# Shaping a nanobody against a helical patch

The surface this nanobody covers is an alanine-rich helix, the basic loop that follows it and a neighbouring strand. They belong to N-(5'-phosphoribosyl)anthranilate isomerase from Roseobacteraceae. None of these binders has been made or assayed: all structures and outcomes are computed.

Target sequence: MEHKTDFHEARSRGHAWQARFFAAMASRRCKVLRCAKQDAERELGYEALHAAVKARRFHLVECGDQYVIICDSNQVRVHH

Starting nanobody: QVQLQESGGGLVQAGGSLRLSCAASGSLSDFDYAGWYRQAPGKEREFVATIADSGVTYYADSVKGRFTISRDNAKNTVYLQMNSLKPEDTAVYYCAVARIDSRGNFNPGLYWGQGTQVTVSS

The predicted pose of the binder on its target:
């Protein structure tokens, strides 16, 4: 049985964080994707994040110290 | 749990090609994306390529145009076609898979294979 291992990649090495984040967002199973604002800004930058989310016609939301991506192109309606 | 087994490594001359395979014991469709990483002696493990379950791919700059990641869900296998190999590509190559947690948090643990050695002679 393979042991599960958390892997913390070095900052900016091979753009691994970006590639994994974009792959997660590209997953057919993605419904909601959350990350710390600090991580996304350090590893990707706001402009690239916004452009990638917009290109998929998803929604980018800020909530506290997180970015929240709604992986759905339908209109978002906020009730609270 | 998932078990990953890489194969296809070996010794090859510079300019040559190799195809790595990563066989999963569980269903690859249970994971959001898969990838290949590599580690040379004395260096940190670095990203090579990733493929989402949708088929969308991403590559490290150092391998773009030379390496191609693909997947075959029916065979439960991820591939890395490596062309135009250079001595700098010498490393142990690891397959990995990941799942977004049920709350959507991007804080993925990777499930790793055991690795396969690739050696490119000059």
């Amino acid at each position: 049985m393979e042991h599960k291992t958390d892997f913390h990649e070095a900052r900016s090495r091979g753009h691994a964080w970006q590639a994994r984040f974009f792959a997660a967002m590209a997953s057919r199973r993605c419904k909601v994707l959350r990350c710390a604002k600090q991580d996304a800004e350090r590893e990707l930058g706001y402009e690239a994040l916004h452009a990638a989310v917009k290109a998929r016609r998803f929604h980018l939301v800020e909530c506290g110290d997180q970015y929240v991506i709604i992986c759905d192109s339908n209109q978002v309606r906020v009730h609270h | 749990q998932v078990q990953l087994q890489e194969s296809g490594g070996g010794l090859v001359q510079a300019g040559g090609s190799l195809r790595l395979s990563c066989a999963a014991s569980g269903s690859l469709s249970d994971f959001d994306y898969a990838g290949w990483y590599r580690q040379a002696p004395g260096k940190e493990r670095e990203f090579v390529a990733t493929i989402a379950d949708s088929g969308v791919t991403y590559y490290a700059d150092s391998v773009k145009g030379r390496f191609t990641i693909s997947r075959d869900n029916a065979k439960n296998t991820v591939y890395l076609q490596m062309n135009s190999l250079k001595p700098e590509d010498t490393a142990v190559y690891y397959c990995a898979v990941a799942r977004i947690d049920s709350r959507g948090n991007f804080n993925p643990g990777l499930y790793w294979g055991q690795g396969t050695q690739v050696t490119v002679s000059s």

Numbering is sequential along each chain. Mutations are always in the binder, and each variant is built on and compared with the incumbent, the best design so far.

## Phe31→Arg, Ile100→Phe and Tyr111→Ala

Are these mutations likely to hurt the interaction? Yes, predicted binding is far worse.

In the incumbent, Ile100 in CDR3 rests against target Ala24 and Leu33, Phe31 grazes target Arg29, and Tyr111 has no stable contact. The variant cannot be placed reliably. Crowding at 100 or charge repulsion at 31 could contribute.

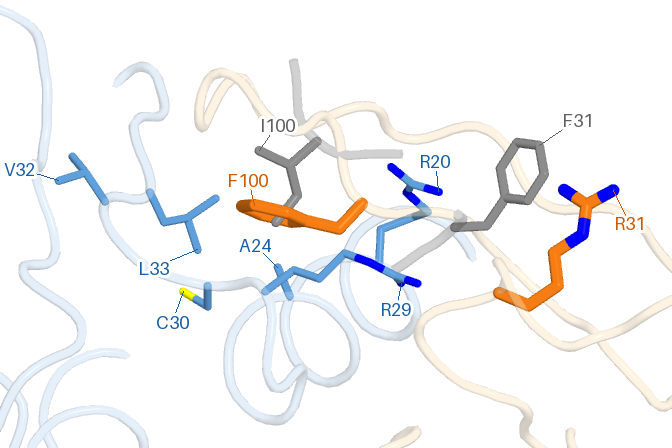
Ile100→Phe and Phe31→Arg near target Ala24, Arg29 and Leu33, with old side chains gray, new ones orange and target residues blue. Throughout, dashed lines are the polar contacts of just the one model drawn; the text goes by what most predictions agree on, which may be fewer bonds.

## Leu110→Asp

Is Leu110→Asp a gain or a loss for binding? A predicted gain, and the variant becomes the incumbent.

Leucine in CDR3 merely leans on target Arg20, whereas aspartate forms a salt bridge with it. A complementary charge probably suits this helix arginine better than a hydrocarbon does.

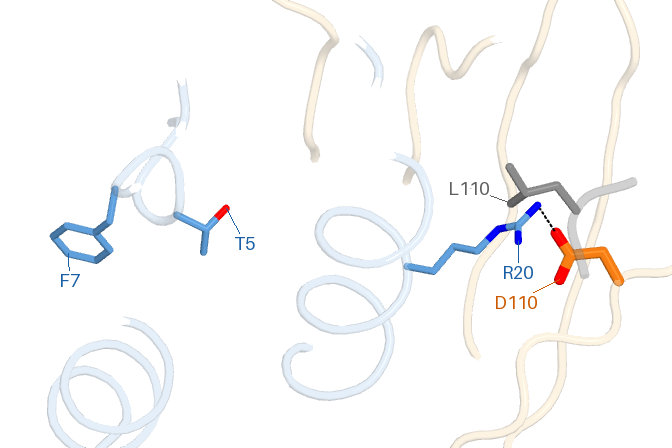
Leu110→Asp beside target Phe7 and Arg20.

## Asp53→Ser

Is the binder improved by Asp53→Ser? It appears not; predicted binding hardly changes, so aspartate stays.

Serine keeps this CDR2 position's hydrogen bonds to target Ser27 and Arg28 but gives up the packing against them. Binder Ser29 also loses a backbone hydrogen bond to target Arg29. The charge at 53 seems dispensable.

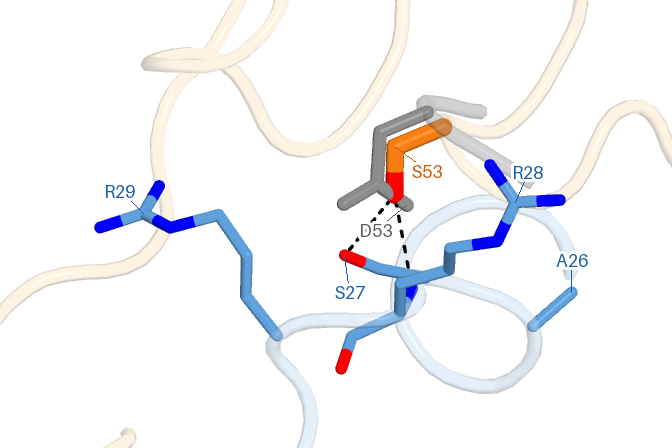
Asp53→Ser beside target Ser27, Arg28 and Arg29.

## Tyr59→Lys

Which way does Tyr59→Lys move binding? Neither way appreciably, in the prediction, and the incumbent stands.

Neither side chain touches the target consistently, which may explain the indifference. A hydrogen bond appears between binder Asn105 and target Gln66 without evident benefit.

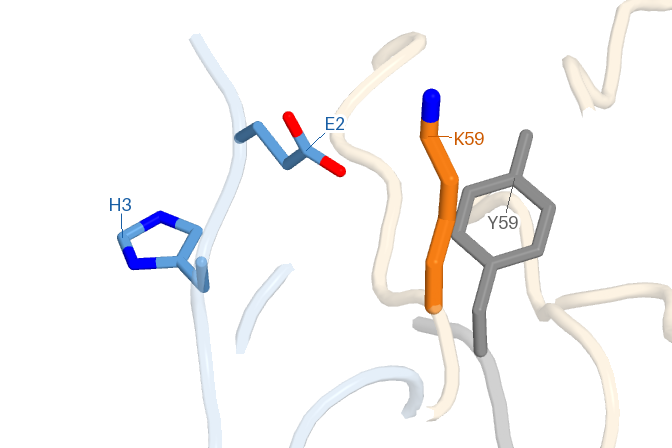
Tyr59→Lys with target Glu2 and His3.

## Asp32→Asn, Tyr58→Phe and Ile100→Val

Is this combination likely to hurt? No, the modelled interaction stays about the same, and it is not adopted.

Asn32 keeps the hydrogen bond to target Ser27 but loses the salt bridge to target Arg29. Binder Arg99 also ceases to sit near that arginine, perhaps a compensation. Phe58 still covers target Phe22 and Ala23 and adds Ala26, while the shorter Val100 keeps target Leu33 but loses Ala24.

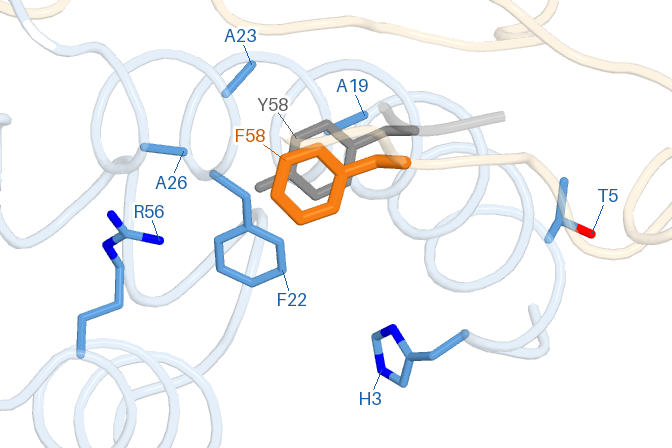
Tyr58→Phe near target Phe22, Ala23 and Ala26.

## Tyr33→Val, Ser54→Asp and Val56→Tyr

Is this variant a gain or a loss? A large predicted loss.

Tyr33 lies across target Arg20, Ala23 and Ala24. Ser54 hydrogen-bonds to target Ala26 and Arg28, and Val56 touches that same alanine. No dependable arrangement emerges for the variant, so the lost ring, the new charge and the added bulk all remain suspects.

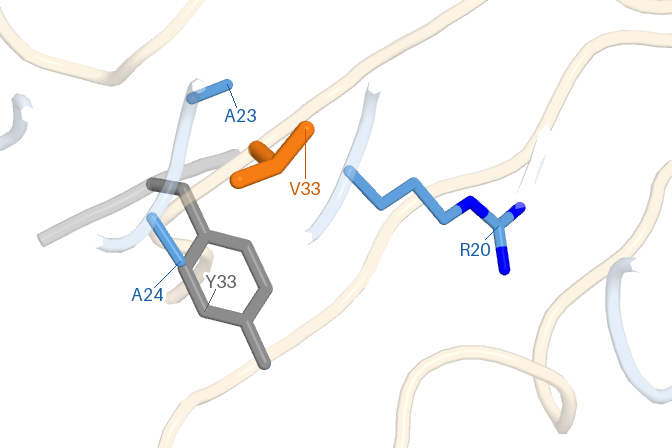
Tyr33→Val beside target Arg20, Ala23 and Ala24.

## Tyr59→Asn, Arg103→Gln and Gly104→Val

Do these mutations improve the binder? It appears not; computed binding worsens sharply.

Position 59 stays out of contact. Gln103 and Val104 hydrogen-bond to target Arg34, as their predecessors do, and valine adds packing against target Trp17 and Phe21. However, the binder shifts: its Tyr33 and Phe106 both lose target Ala24, and Phe106 also loses target Phe21. The new contacts may displace better ones.

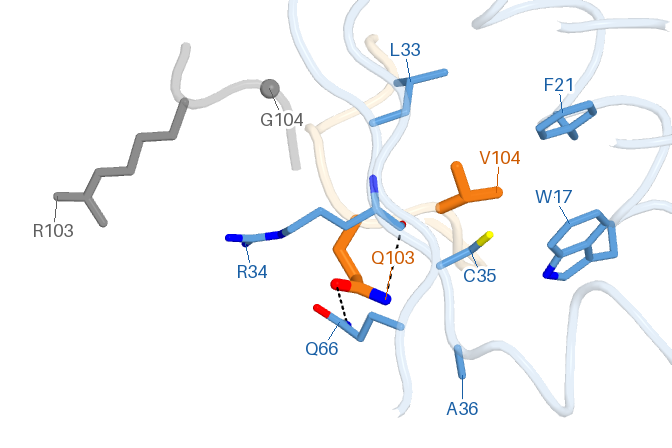
Gly104→Val and Arg103→Gln near target Trp17, Phe21 and Arg34, with the old binder overlaid on the new pose.

## Ser54→Tyr, Tyr58→Ser and Tyr59→Trp

In which direction does this CDR2 variant take binding? Steeply downward, by prediction.

The incumbent's Ser54 bonds to target Ala26 and Arg28, its Tyr58 covers target Phe22 and Ala23, and its Tyr59 makes no lasting contact. The variant finds no convincing position. It plausibly adds bulk at a tight spot while removing a useful ring.

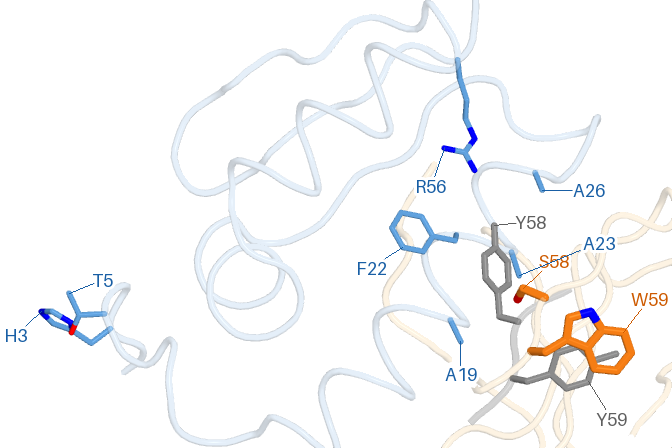
Tyr58→Ser and Tyr59→Trp with target Ala19, Phe22 and Ala23.

## Phe31→Asp, Ala52→Thr and Asp53→His

Are these changes likely to weaken the interaction? Yes, severely, according to the prediction.

Beforehand, Phe31 skims target Arg29, Ala52 nestles against target Ala23 and Ala26, and Asp53 bonds to target Ser27 and Arg28. Larger residues at 52 and 53 may not fit, but the variant's placement is too uncertain to tell.

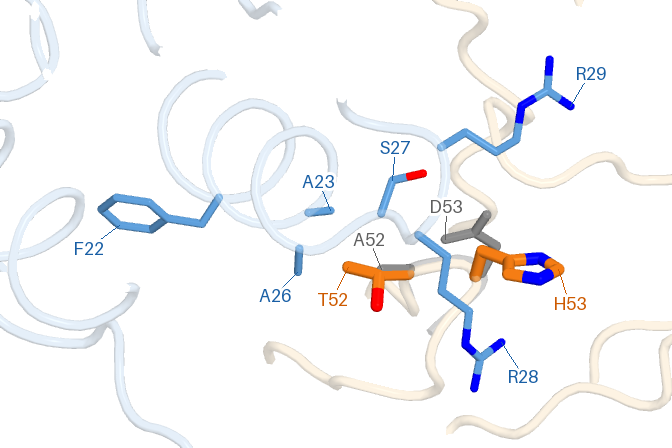
Asp53→His and Ala52→Thr near target Ala23, Ala26 and Ser27, with the variant overlaid on the earlier pose.

## Gly104→Leu

Does Gly104→Leu bring a gain or a loss? A heavy loss is expected.

Glycine pairs its backbone with that of target Arg34. Leucine loses this bond and presses against target Arg20, Phe21, Leu33 and Cys35. The binder moves, pulling its Asp32 off target Ser27 and its Tyr33 off target Ala24. Making room for leucine apparently costs CDR1 part of its grip.

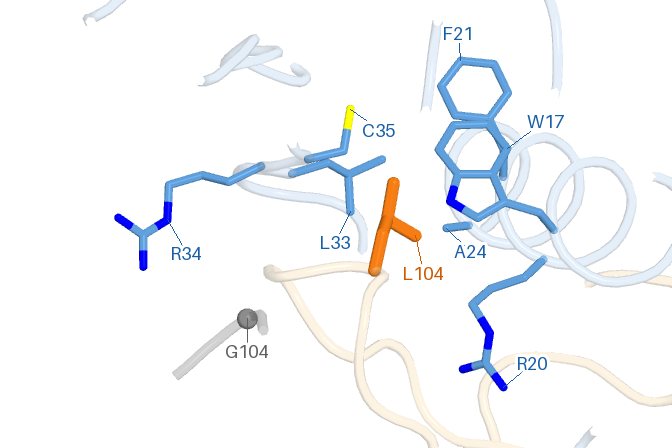
Gly104→Leu among target Arg20, Phe21, Leu33 and Cys35, with the old binder overlaid on the new pose.

## Asp32→Glu

Is the binder improved by Asp32→Glu? Apparently not; modelled binding worsens.

Aspartate makes a hydrogen bond to target Ser27 and a salt bridge to target Arg29. Glutamate touches both but makes neither bond, and binder Asp30 loses its backbone bond to that arginine. The charge is unchanged, so the extra methylene probably spoils the geometry.

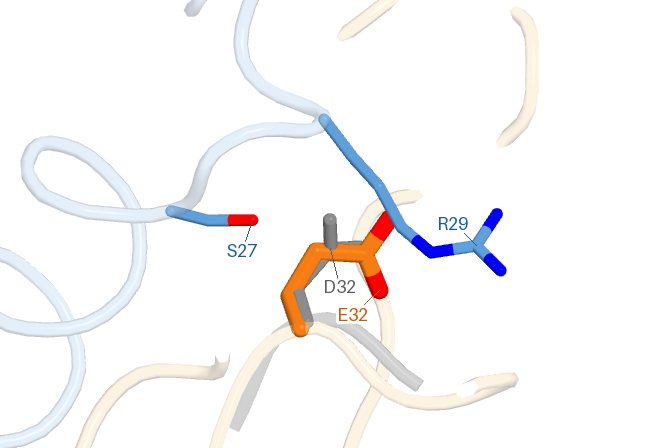
Asp32→Glu beside target Ser27 and Arg29.

## Gly104→Ile

Which way does binding go with Gly104→Ile? Far downward, in the computation.

Isoleucine preserves glycine's backbone bond to target Arg34 and reaches target Phe21 and Cys35. Yet the binder shifts, and its Arg103 loses a backbone bond to the same arginine. Keeping the bond at 104 is evidently not enough, which suggests that bulk itself is the problem.

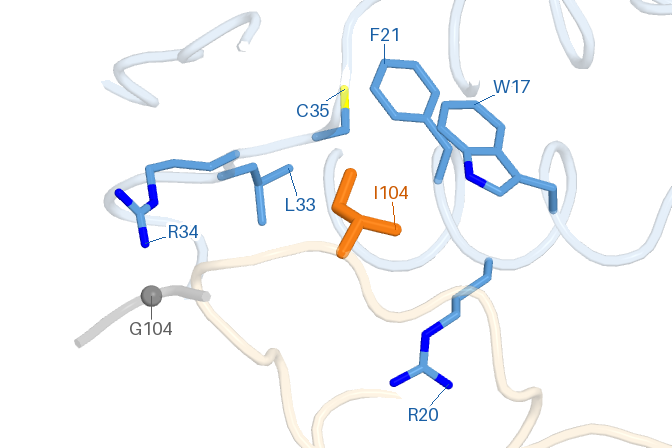
Gly104→Ile near target Phe21, Arg34 and Cys35, with the old binder overlaid on the new pose.

## Asp32→Ser, Ala52→Pro and Tyr58→Arg

Is this trio likely to hurt binding? Yes, the predicted damage is large.

Ser32 only brushes target Ser27 and Arg29, where aspartate bonds to both. Pro52 keeps target Ala26 and Arg58 keeps target Phe22, but each loses target Ala23. Contacts thin at several sites together, so no single mutation can be blamed.

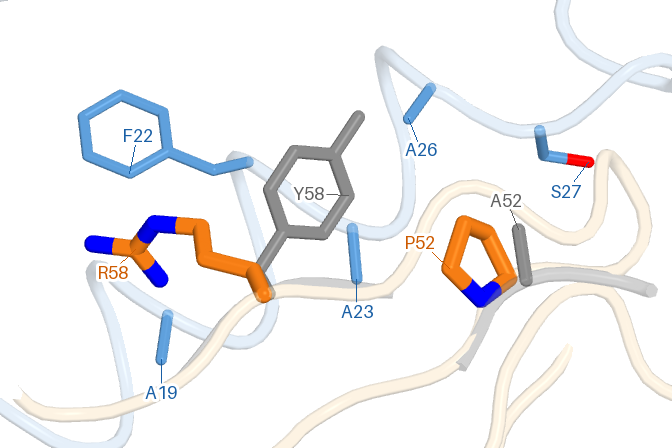
Tyr58→Arg and Ala52→Pro near target Phe22, Ala23 and Ala26, with the old binder overlaid on the new pose.

## Val56→Thr, Ala98→Ser and Gly109→Leu

Do these add up to a gain or a loss? A computed gain, and all three join Asp110 in the new incumbent.

Thr56, similar in shape to valine, still rests on target Ala26. Position 98 goes from no stable contact to grazing target Arg20, while 109 stays out of contact. Binder Asp30 loses its backbone bond to target Arg29. These contacts do not explain the improvement.

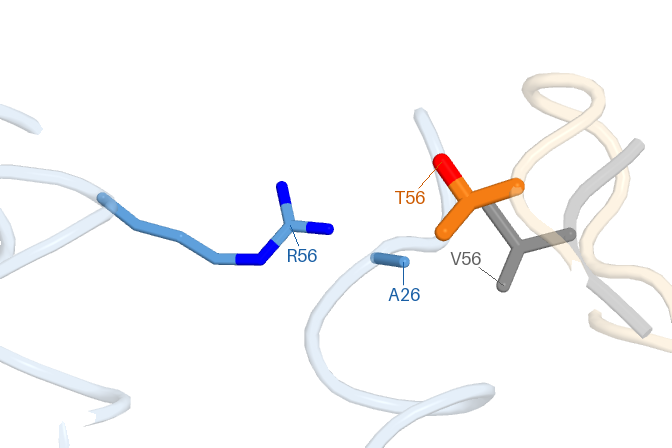
Val56→Thr with target Ala26 and Arg56.

## Tyr33→Trp, Asn105→Gly and Phe106→Val

Is the binder better with these mutations? It appears not; predicted binding falls greatly.

Phe106 contacts target Trp17, Arg20, Phe21, Ala24 and Leu33 and pairs with the backbone of target Arg34. Valine retains only target Arg20 and Ala24. Gly105 loses the hydrogen bond to target Gln66. Trp33 keeps tyrosine's packing but not its hydrogen bond to target Arg20, and binder Asp110 loses its salt bridge. Any of these losses could matter.

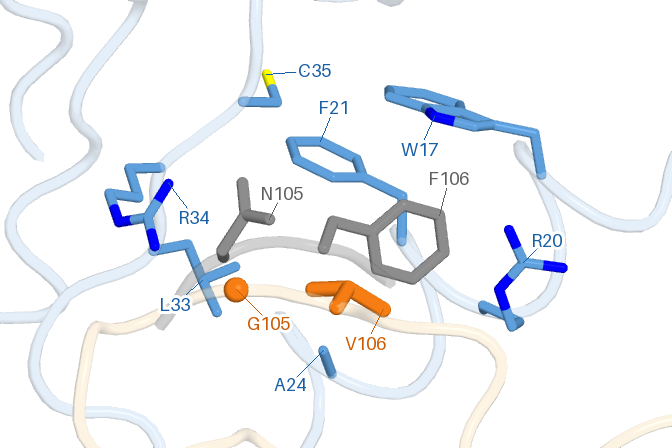
Phe106→Val and Asn105→Gly near target Trp17, Phe21, Leu33 and Arg34.

## Gly104→Leu on the updated incumbent

Which way does Gly104→Leu move binding in this background? Downward: predicted binding deteriorates.

Here leucine scarcely reaches target Arg34, and both 103 and 104 lose their backbone bonds to it, although binder Ser102 gains one. Binder Phe106 loses target Ala24 and Leu33. Again, a bulky residue seems to disturb how the loop sits.

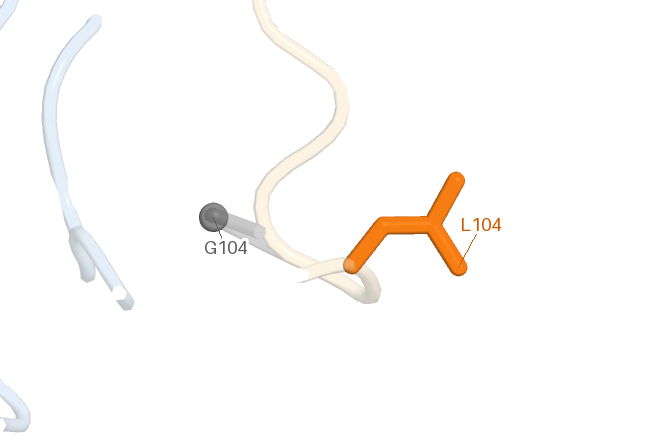
Gly104→Leu, with the old binder overlaid on the new pose.

## Asp110→Leu

Is Asp110→Leu likely to hurt the interaction? Yes, expected binding is much weaker.

Restoring leucine replaces the salt bridge to target Arg20 with simple packing, and contacts gained elsewhere do not compensate. The reversal supports the inference that the charge pair is valuable.

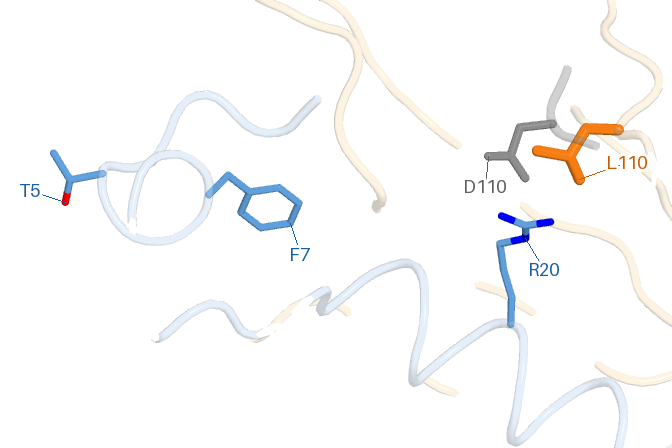
Asp110→Leu beside target Phe7 and Arg20.

## The resulting design

The best design carries Val56→Thr, Ala98→Ser, Gly109→Leu and Leu110→Asp. It is predicted to bind far better than the start, with a confidently modelled interface.

Final sequence: QVQLQESGGGLVQAGGSLRLSCAASGSLSDFDYAGWYRQAPGKEREFVATIADSGTTYYADSVKGRFTISRDNAKNTVYLQMNSLKPEDTAVYYCAVSRIDSRGNFNPLDYWGQGTQVTVSS

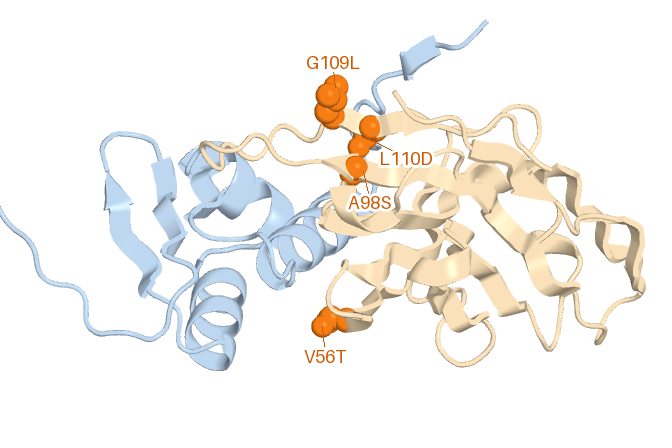
The final complex, with the target pale blue, the binder pale orange and side chains that differ from the start as orange spheres.

## What this target wants

The predictions most clearly favor aspartate at binder position 110, facing target Arg20. They also favor glycine at 104, against the strand at target Arg34, and a short hydrogen-bonding side chain at 32 for target Ser27. Aspartate serves there, and asparagine is tolerated in one combination.

The better models cover the helix with binder Tyr33, Phe106, an aromatic ring at 58 and a small Ala52, while Ser54 bonds at the helix's end. Evidence for these comes only from combined mutations, and Thr56, Ser98 and Leu109 are likewise favored only as a group. Serine at 53 and lysine at 59 look neutral.

The predictions argue against leucine at 110, glutamate at 32 and bulky hydrophobic residues at 104, where extra packing comes at the expense of existing contacts.